# Recognizing a polar surface on a GntR family regulator

A surface rich in asparagine, lysine and arginine is comfortable in water, so a protein that covers it must replace the hydrogen bonds it displaces and make good use of the few nonpolar footholds. This is the problem posed by a site on a GntR family transcriptional regulator from Actinomycetes, where helices meet strands and loops.

Target sequence: MFDDTRPIFLQLADRVANDVLRGVYEEEQQVPSTNELAAYLRINPATAGKALNRLVDAGVLYKKRGIGMFVSTGAKALIADERQQAFVDRYVVPLIAEAGTLGLSTPDIVRLIEQKAKESAQ

The starting design is a helical minibinder of 78 residues: MSLSDEEVLRALQEIMADPEKMRRFLEYYFGGEEELSPEDRERLRRAVREGDIEELEEFFWDRLIEDLSDVVEDFLSQ

Here is the predicted structure of the unmutated complex.
């Protein structure tokens, strides 16, 4: 299921990366071909190819000519690192900016995070 | 059933001889003619014109399309 707010090829690339991170595809496992993904998801091969190409360029997948594409060794760590950086950019940077507007220091932010994390664990 | 190299080449030549089929083909596999550089468009045309199956396989593999026979069969079936 793809939403309308982002290009389909980016959403597909994210879904394949999530499957690697969650272990649906193991490292060194062959992933579905461009044509297989296109047929299964009912999208053009152009879109599926663009998504897979993005993952090859990022080092998440690699190509074996005449055979297909495979999850790279180290892909899980690579995806995790990229997701952590994206988490920082999407949530932590804006949090710090808003805290500055409210006069909260960095130690104040840390204390609030620890307090709320403790409350959620209960 | 896979198409032979000769059948693949013949199908591609027919697609490229028909401007509407060519436009649909490029849209389907590449996102449109604009998504290919002028150099890549000429590379594709030359490979088809000269019957260079190895160059065609390399061209499509550069774009992660693994089987040229499947490309042709899938396009002709839509």
């Amino acid at each position: 299921m793809f939403d309308d707010t982002r290009p389909i090829f980016l959403q597909l690339a994210d879904r394949v990366a999530n499957d690697v991170l969650r272990g649906v595809y193991e490292e060194e496992q062959q992933v579905p071909s461009t044509n297989e993904l296109a047929a299964y998801l009912r999208i053009n091969p152009a879109t599926a190819g663009k998504a897979l190409n993005r993952l090859v360029d990022a080092g998440v997948l690699y190509k074996k000519r005449g055979i297909g594409m495979f999850v790279s060794t180290g892909a899980k760590a690579l995806i995790a690192d990229e997701r952590q950086q994206a988490f920082v950019d999407r949530y932590v940077v804006p949090l710090i900016a808003e805290a500055g507007t409210l006069g909260l220091s960095t130690p104040d932010i840390v204390r609030l995070i620890e307090q709320k994390a403790k409350e959620s664990a209960q | 059933m896979s198409l032979s190299d000769e059948e693949v080449l013949r199908a591609l030549q027919e697609i490229m001889a028909d401007p509407e089929k060519m436009r649909r083909f490029l849209e389907y596999y590449f996102g449109g003619e604009e998504e290919l550089s002028p150099e890549d468009r000429e590379r594709l045309r030359r490979a088809v014109r000269e019957g260079d199956i190895e160059e065609l396989e390399e061209f499509f593999w550069d774009r992660l399309i693994e089987d040229l026979s499947d490309v042709v069969e899938d396009f002709l079936s839509q």

All structures and outcomes here are computed, not measured, and each effect comes from comparing predicted interfaces.

At the outset, the binder's Tyr28 and Tyr29, in helix 2, rest on the target's Pro45. From helix 4, Glu58 forms a salt bridge with the target's Arg65, Trp61 lies along target residues Lys63, Lys64, Arg65 and Gly68, and Leu64 meets the target's Leu52, Asn53, Lys63 and Met69. Each round mutates the working design, meaning the best binder so far, and is judged against it.

## The loop after helix 4 and its surroundings

Round 1 combines Glu27 to Leu, Glu54 to Ser, Glu57 to Thr and Glu66 to Arg. Should these mutations be made, recognition of the target is predicted to deteriorate sharply. The glutamates only graze the target, yet without them no reliable pose emerges. Lost negative charge may matter beside the target's Arg65, but no single mutation can be blamed.

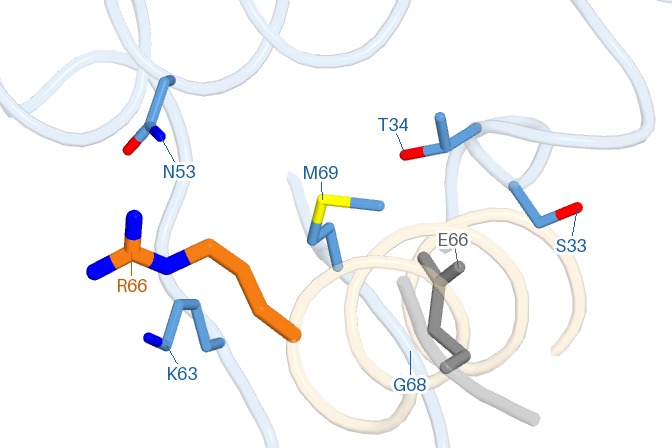
Glu66 to Arg, laid onto the earlier pose near target Ser33, Thr34 and Lys63, with the old side chain gray, the new one orange and target residues blue. Throughout, dashed lines are the polar contacts of just the one model drawn; the text follows the consensus of the predictions, so the two can differ.

Round 2 changes Ile65 to Ala. As a result, predicted affinity is gained. Isoleucine makes no lasting contact from this loop position, whereas alanine settles against the target's Lys63 and Met69. The binder's Asp62 gains a backbone hydrogen bond to that lysine, and its Glu66 bonds to the target's Ser33 and rests on Thr34. The smaller residue apparently lets the loop seat itself. Ala65 joins the working design.

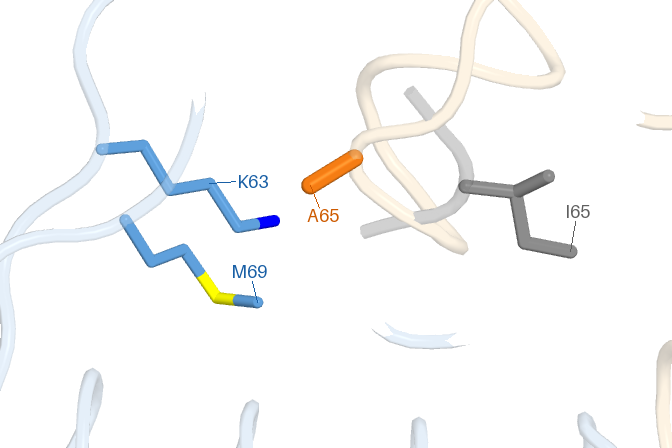
Ile65 to Ala, with target Lys63 and Met69.

In round 3, Ala65 to Val yields a binder expected to grip far less firmly than the working design. Alanine's fit against the target's Lys63 and Met69 gives way to an uncertain pose. Valine, like isoleucine, branches at the beta carbon, which suggests that bulk next to the backbone suits this loop poorly.

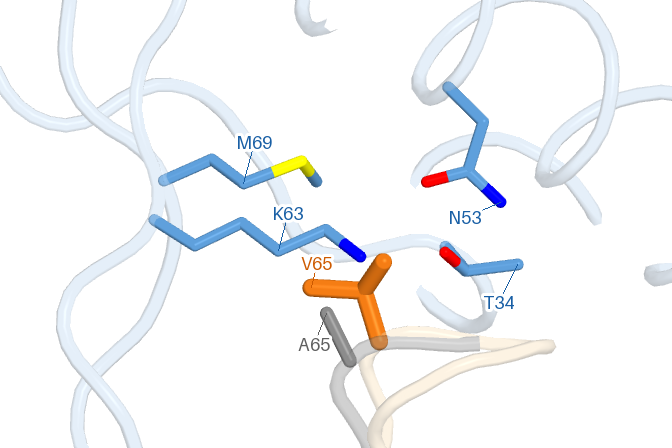
Ala65 to Val, with target Thr34, Asn53, Lys63 and Met69.

## The helices flanking the loop

Round 4 tries Asp74 to Phe. Versus the working design, this variant is predicted to be the weaker binder. The aspartate, in helix 5, hardly reaches the target's Asn35 and Pro45, while the ring leans on Asn35. A hydrocarbon laid over a polar amide may offer little in return.

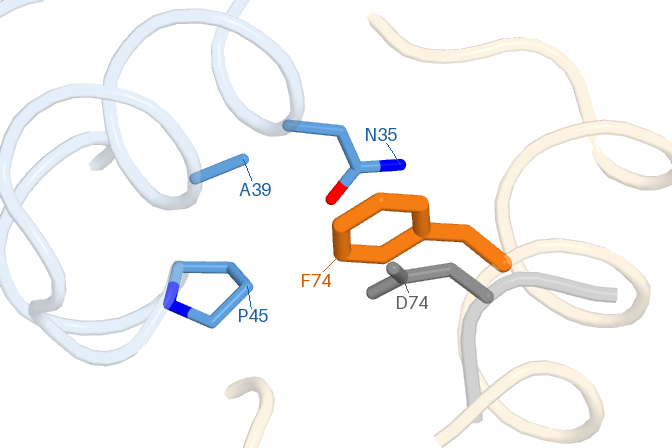
Asp74 to Phe, with target Asn35, Ala39 and Pro45.

In round 5, the binder with Leu64 to Gln is predicted to underperform the working design by a wide margin. Leucine's steady contact is by now a backbone hydrogen bond to the target's Thr34, which glutamine could also make, yet no dependable complex forms. The position probably needs a nonpolar side chain, perhaps to hold the end of helix 4 in shape.

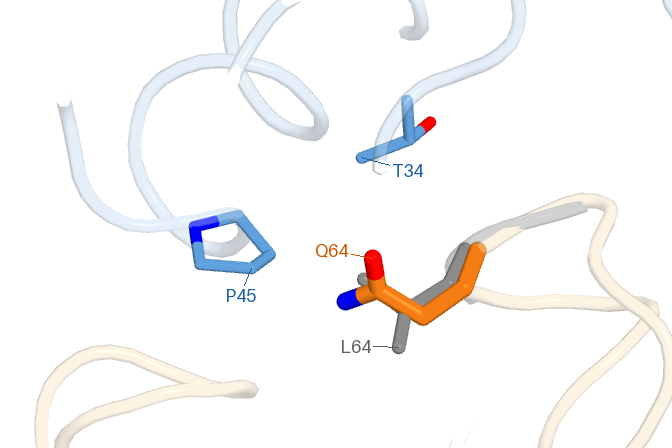
Leu64 to Gln, with target Thr34 and Pro45.

Round 6 tests Asp74 to Tyr. Should this mutation be made, modelled recognition will deteriorate. Tyrosine spreads over the target's Asn35, Ala39 and Pro45, well beyond the aspartate's reach, so the contacts do not explain the decline.

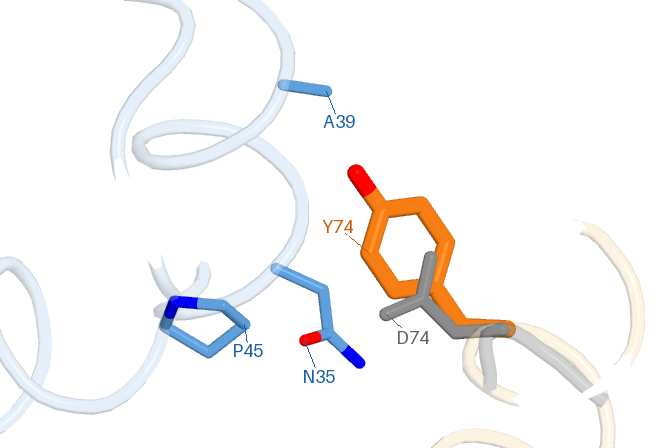
Asp74 to Tyr, with target Asn35, Ala39 and Pro45.

Round 7 changes Asp62 to Gly. As a result, much predicted affinity is lost. The backbone hydrogen bond to the target's Lys63 survives, so the cause seems to lie elsewhere. Glycine may loosen helix 4, and it removes a negative charge near a basic stretch of the target.

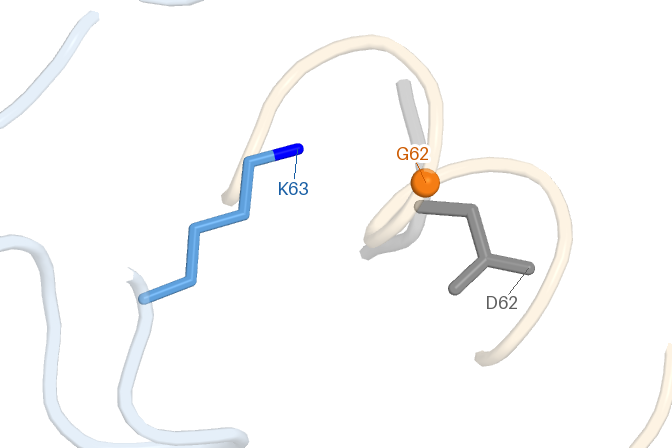
Asp62 to Gly, with target Lys63.

In round 8, Glu58 to Asp yields a binder expected to grip more firmly than the working design. The glutamate has by this stage slipped to a glancing contact with the target's Arg65, and aspartate restores the salt bridge. With one methylene fewer, it plausibly holds the same charge in a better place. Asp58 is carried forward.

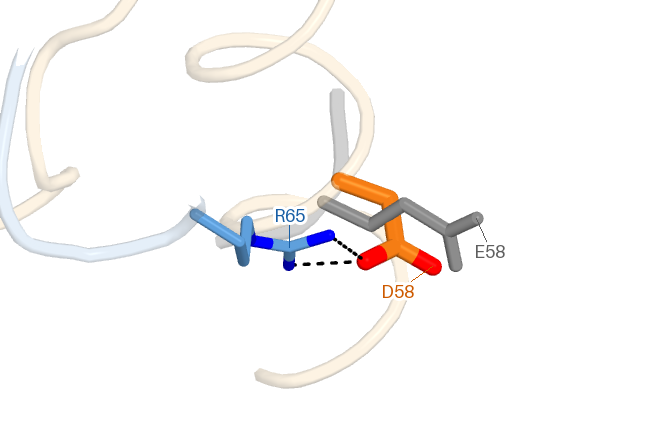
Glu58 to Asp, with target Arg65.

Round 9 returns to Asp74 to Phe, now alongside Asp58. Versus the working design, the variant is predicted to be a far weaker binder. The ring covers the target's Asn35 and Ala39, where aspartate makes little contact, and again the added packing brings no benefit.

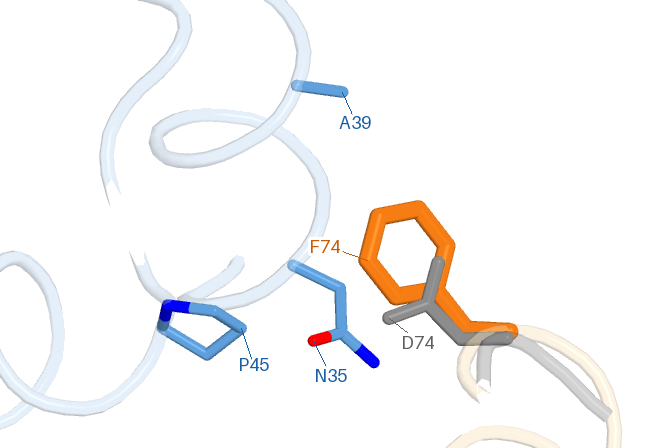
Asp74 to Phe, with target Asn35, Ala39 and Pro45.

## Helix 2 and the central contacts

In round 10, the binder with Tyr28 to Arg is predicted to outbind the working design. Arginine gives up tyrosine's contact with the target's Asn44 but still lies on Pro45 and keeps the backbone-to-backbone hydrogen bond with Ala46. A ring seems unnecessary here, since a flexible aliphatic stem can cover the proline. Arg28 is retained.

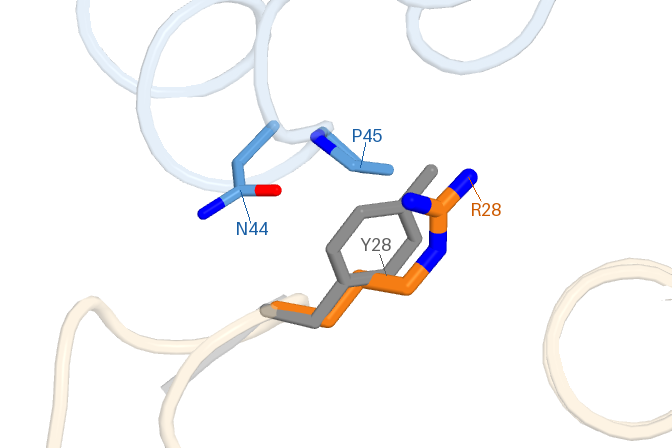
Tyr28 to Arg, with target Asn44 and Pro45.

Round 11 combines Leu64 to Asp, Glu66 to Asp, Asp70 to Gly and Asp74 to Asn. Should all four be made, recognition is expected to deteriorate severely. No trustworthy pose remains. Glu66 in the working design bonds to the target's Ser33 and the backbone of Thr34 and Asn35, which a shorter acid might not reach. A charge at binder position 64 or glycine in helix 5 could equally be responsible.

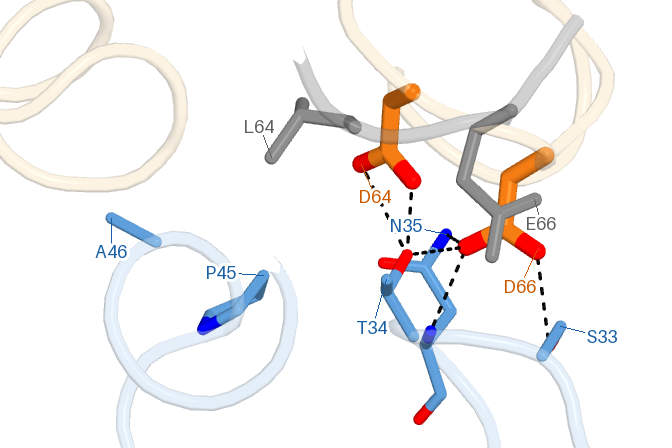
Glu66 to Asp and Leu64 to Asp, with target Ser33, Thr34, Asn35, Pro45 and Ala46.

Round 12 applies Asp74 to Phe with Arg28 in place. As a result, predicted affinity falls steeply. The ring extends the aspartate's faint contact into packing on the target's Asn35, Ala39 and Pro45, which leaves the loss unexplained.

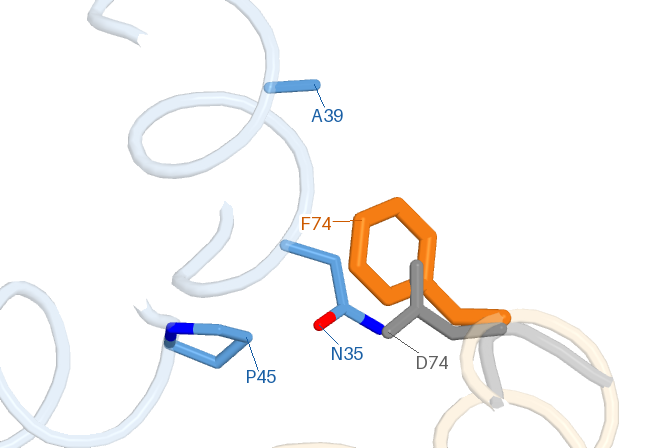
Asp74 to Phe, with target Asn35, Ala39 and Pro45.

In round 13, Arg28 to Trp yields a binder modelled to grip much less firmly than the working design. The indole touches the target's Asn44 as well as Pro45, but the backbone bond to Ala46 disappears, and the binder's Trp61 stops packing against the target's Lys63. So large a ring probably pushes the binder out of register.

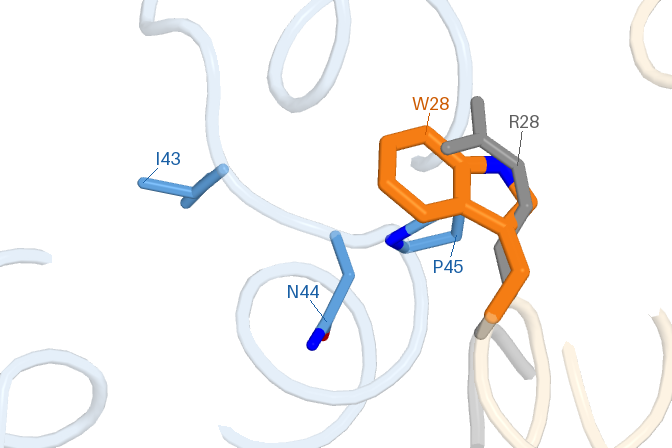
Arg28 to Trp, with target Ile43, Asn44 and Pro45.

Round 14 brings together Phe30 to Tyr, Glu57 to Lys, Asp62 to Asn and Leu64 to Lys. Versus the working design, this is predicted to be a much weaker binder. It has no convincing pose, so the backbone bonds from binder positions 62 and 64 are no longer assured. Added positive charge may be repelled by the target's Lys63, Lys64 and Arg65, though the individual effects cannot be separated.

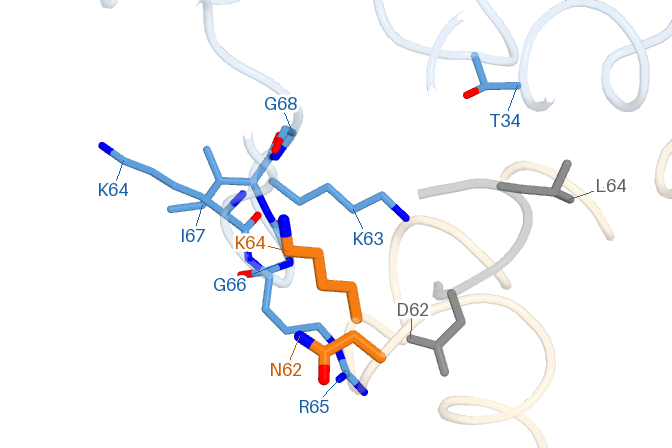
Asp62 to Asn and Leu64 to Lys, laid onto the earlier pose near target Thr34, Lys63, Lys64 and Arg65.

In round 15, the binder with Trp61 to Tyr is expected to fall far short of the working design. Tyrosine keeps contact with the target's Lys63 and Arg65 and bonds to the backbone of Lys64 and Arg65, but loses tryptophan's packing on Lys64, Gly66 and Gly68. The binder's Asp62 and Asp67 also find new hydrogen bonds. These apparently cannot replace a broad indole lying across a glycine-rich turn.

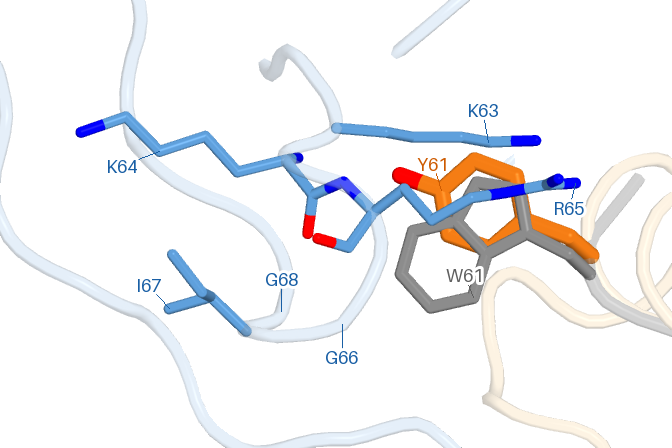
Trp61 to Tyr, with target residues Lys63 through Gly68.

Round 16 combines Arg28 to Leu, Leu64 to Val, Ala65 to Asn and Asp74 to Phe. Should these be made together, recognition is predicted to improve. Leu28 adds packing on the target's Asn44 while keeping Pro45 and the Ala46 bond, and Val64 preserves the bond to the target's Thr34. Asn65, unbranched at the beta carbon, keeps alanine's packing and adds hydrogen bonds to the target's Asn53 and Lys63. Phe74 rests on the target's Asn35 and Pro45.

The binder's Tyr29 and the backbone of its Asp70 also gain bonds to that Asn35, while Trp61 leaves the target's Gly66 and Asp62 loses its backbone bond. All four mutations enter the working design, but none can be credited individually. Phe74, unfavorable alone, may be helped by its companions or merely outweighed by them.

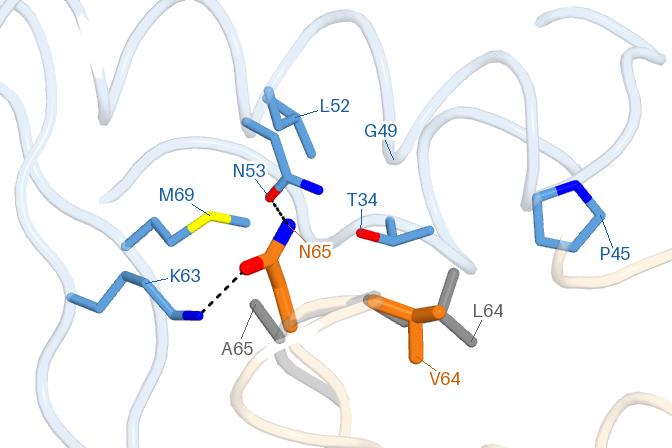
Ala65 to Asn and Leu64 to Val, with target Thr34, Leu52, Asn53, Lys63 and Met69.

## Around the target's Asn35

Round 17 changes Tyr29 to Glu. As a result, a great deal of computed affinity is lost. Tyrosine both bonds to the target's Asn35 and covers Pro45, whereas glutamate only brushes Pro45 and Ala46. A ring tipped with a hydroxyl appears well matched to this mixed surface.

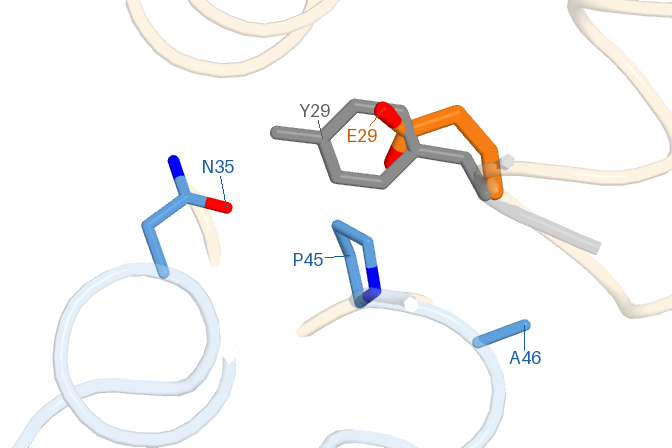
Tyr29 to Glu, with target Asn35, Pro45 and Ala46.

In round 18, Asp70 to Glu yields a binder predicted to grip about as firmly as the working design. Either acid bonds to the target's Asn35 through its own backbone, which likely makes side-chain length unimportant. Asp70 stays.

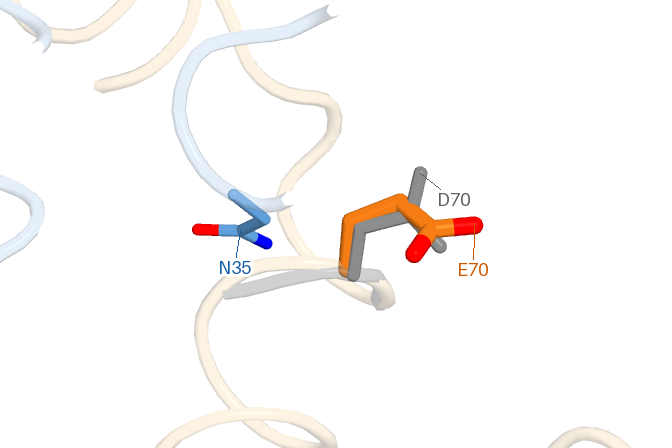
Asp70 to Glu, with target Asn35.

Round 19 tries Val71 to Met. Versus the working design, the variant is expected to be the weaker binder. Neither residue does more than skim the target's Asn35. The binder's Asp62 regains its backbone bond to the target's Lys63, but Leu28 loses contact with Asn44, hinting at a small, unhelpful shift in pose.

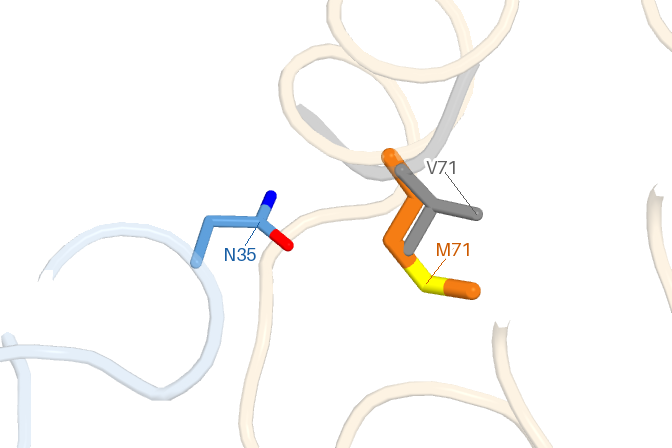
Val71 to Met, with target Asn35.

## What the target asks of a binder

The best design overall is that of round 16, which differs from the start by Tyr28 to Leu, Glu58 to Asp, Leu64 to Val, Ile65 to Asn and Asp74 to Phe. It is predicted to bind far better than the starting design, with a confidently modelled interface.

Final sequence: MSLSDEEVLRALQEIMADPEKMRRFLELYFGGEEELSPEDRERLRRAVREGDIEELEDFFWDRVNEDLSDVVEFFLSQ

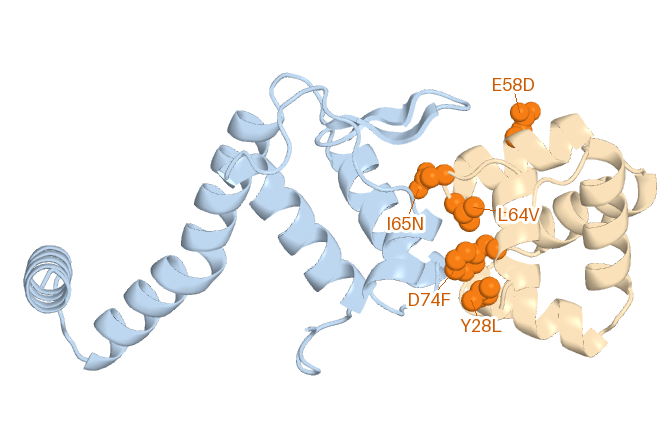
The whole final complex, with the target pale blue, the binder pale orange and side chains that differ from the start as orange spheres.

On helix 2, the predictions favor a nonaromatic side chain such as leucine or arginine at position 28, covering the target's Pro45 while the backbone bonds to Ala46, and tyrosine at 29, spanning the target's Pro45 and Asn35. On helix 4, they favor aspartate at 58 for the target's Arg65, tryptophan at 61 across the adjoining turn, and a nonpolar residue at 64. In the loop, they favor alanine or asparagine at 65 against the target's Lys63 and Met69, and support keeping Glu66 for the target's Ser33, Thr34 and Asn35, although it is never mutated alone.

They argue against tryptophan at binder position 28, glutamate at 29, glycine at 62, polar residues at 64, beta branching at 65 and methionine at 71, as well as an aromatic ring introduced by itself at 74. On this surface, extra contact is a poor guide to predicted affinity unless the backbone hydrogen bonds and the broad packing of Trp61 are also preserved, and even then it guarantees nothing.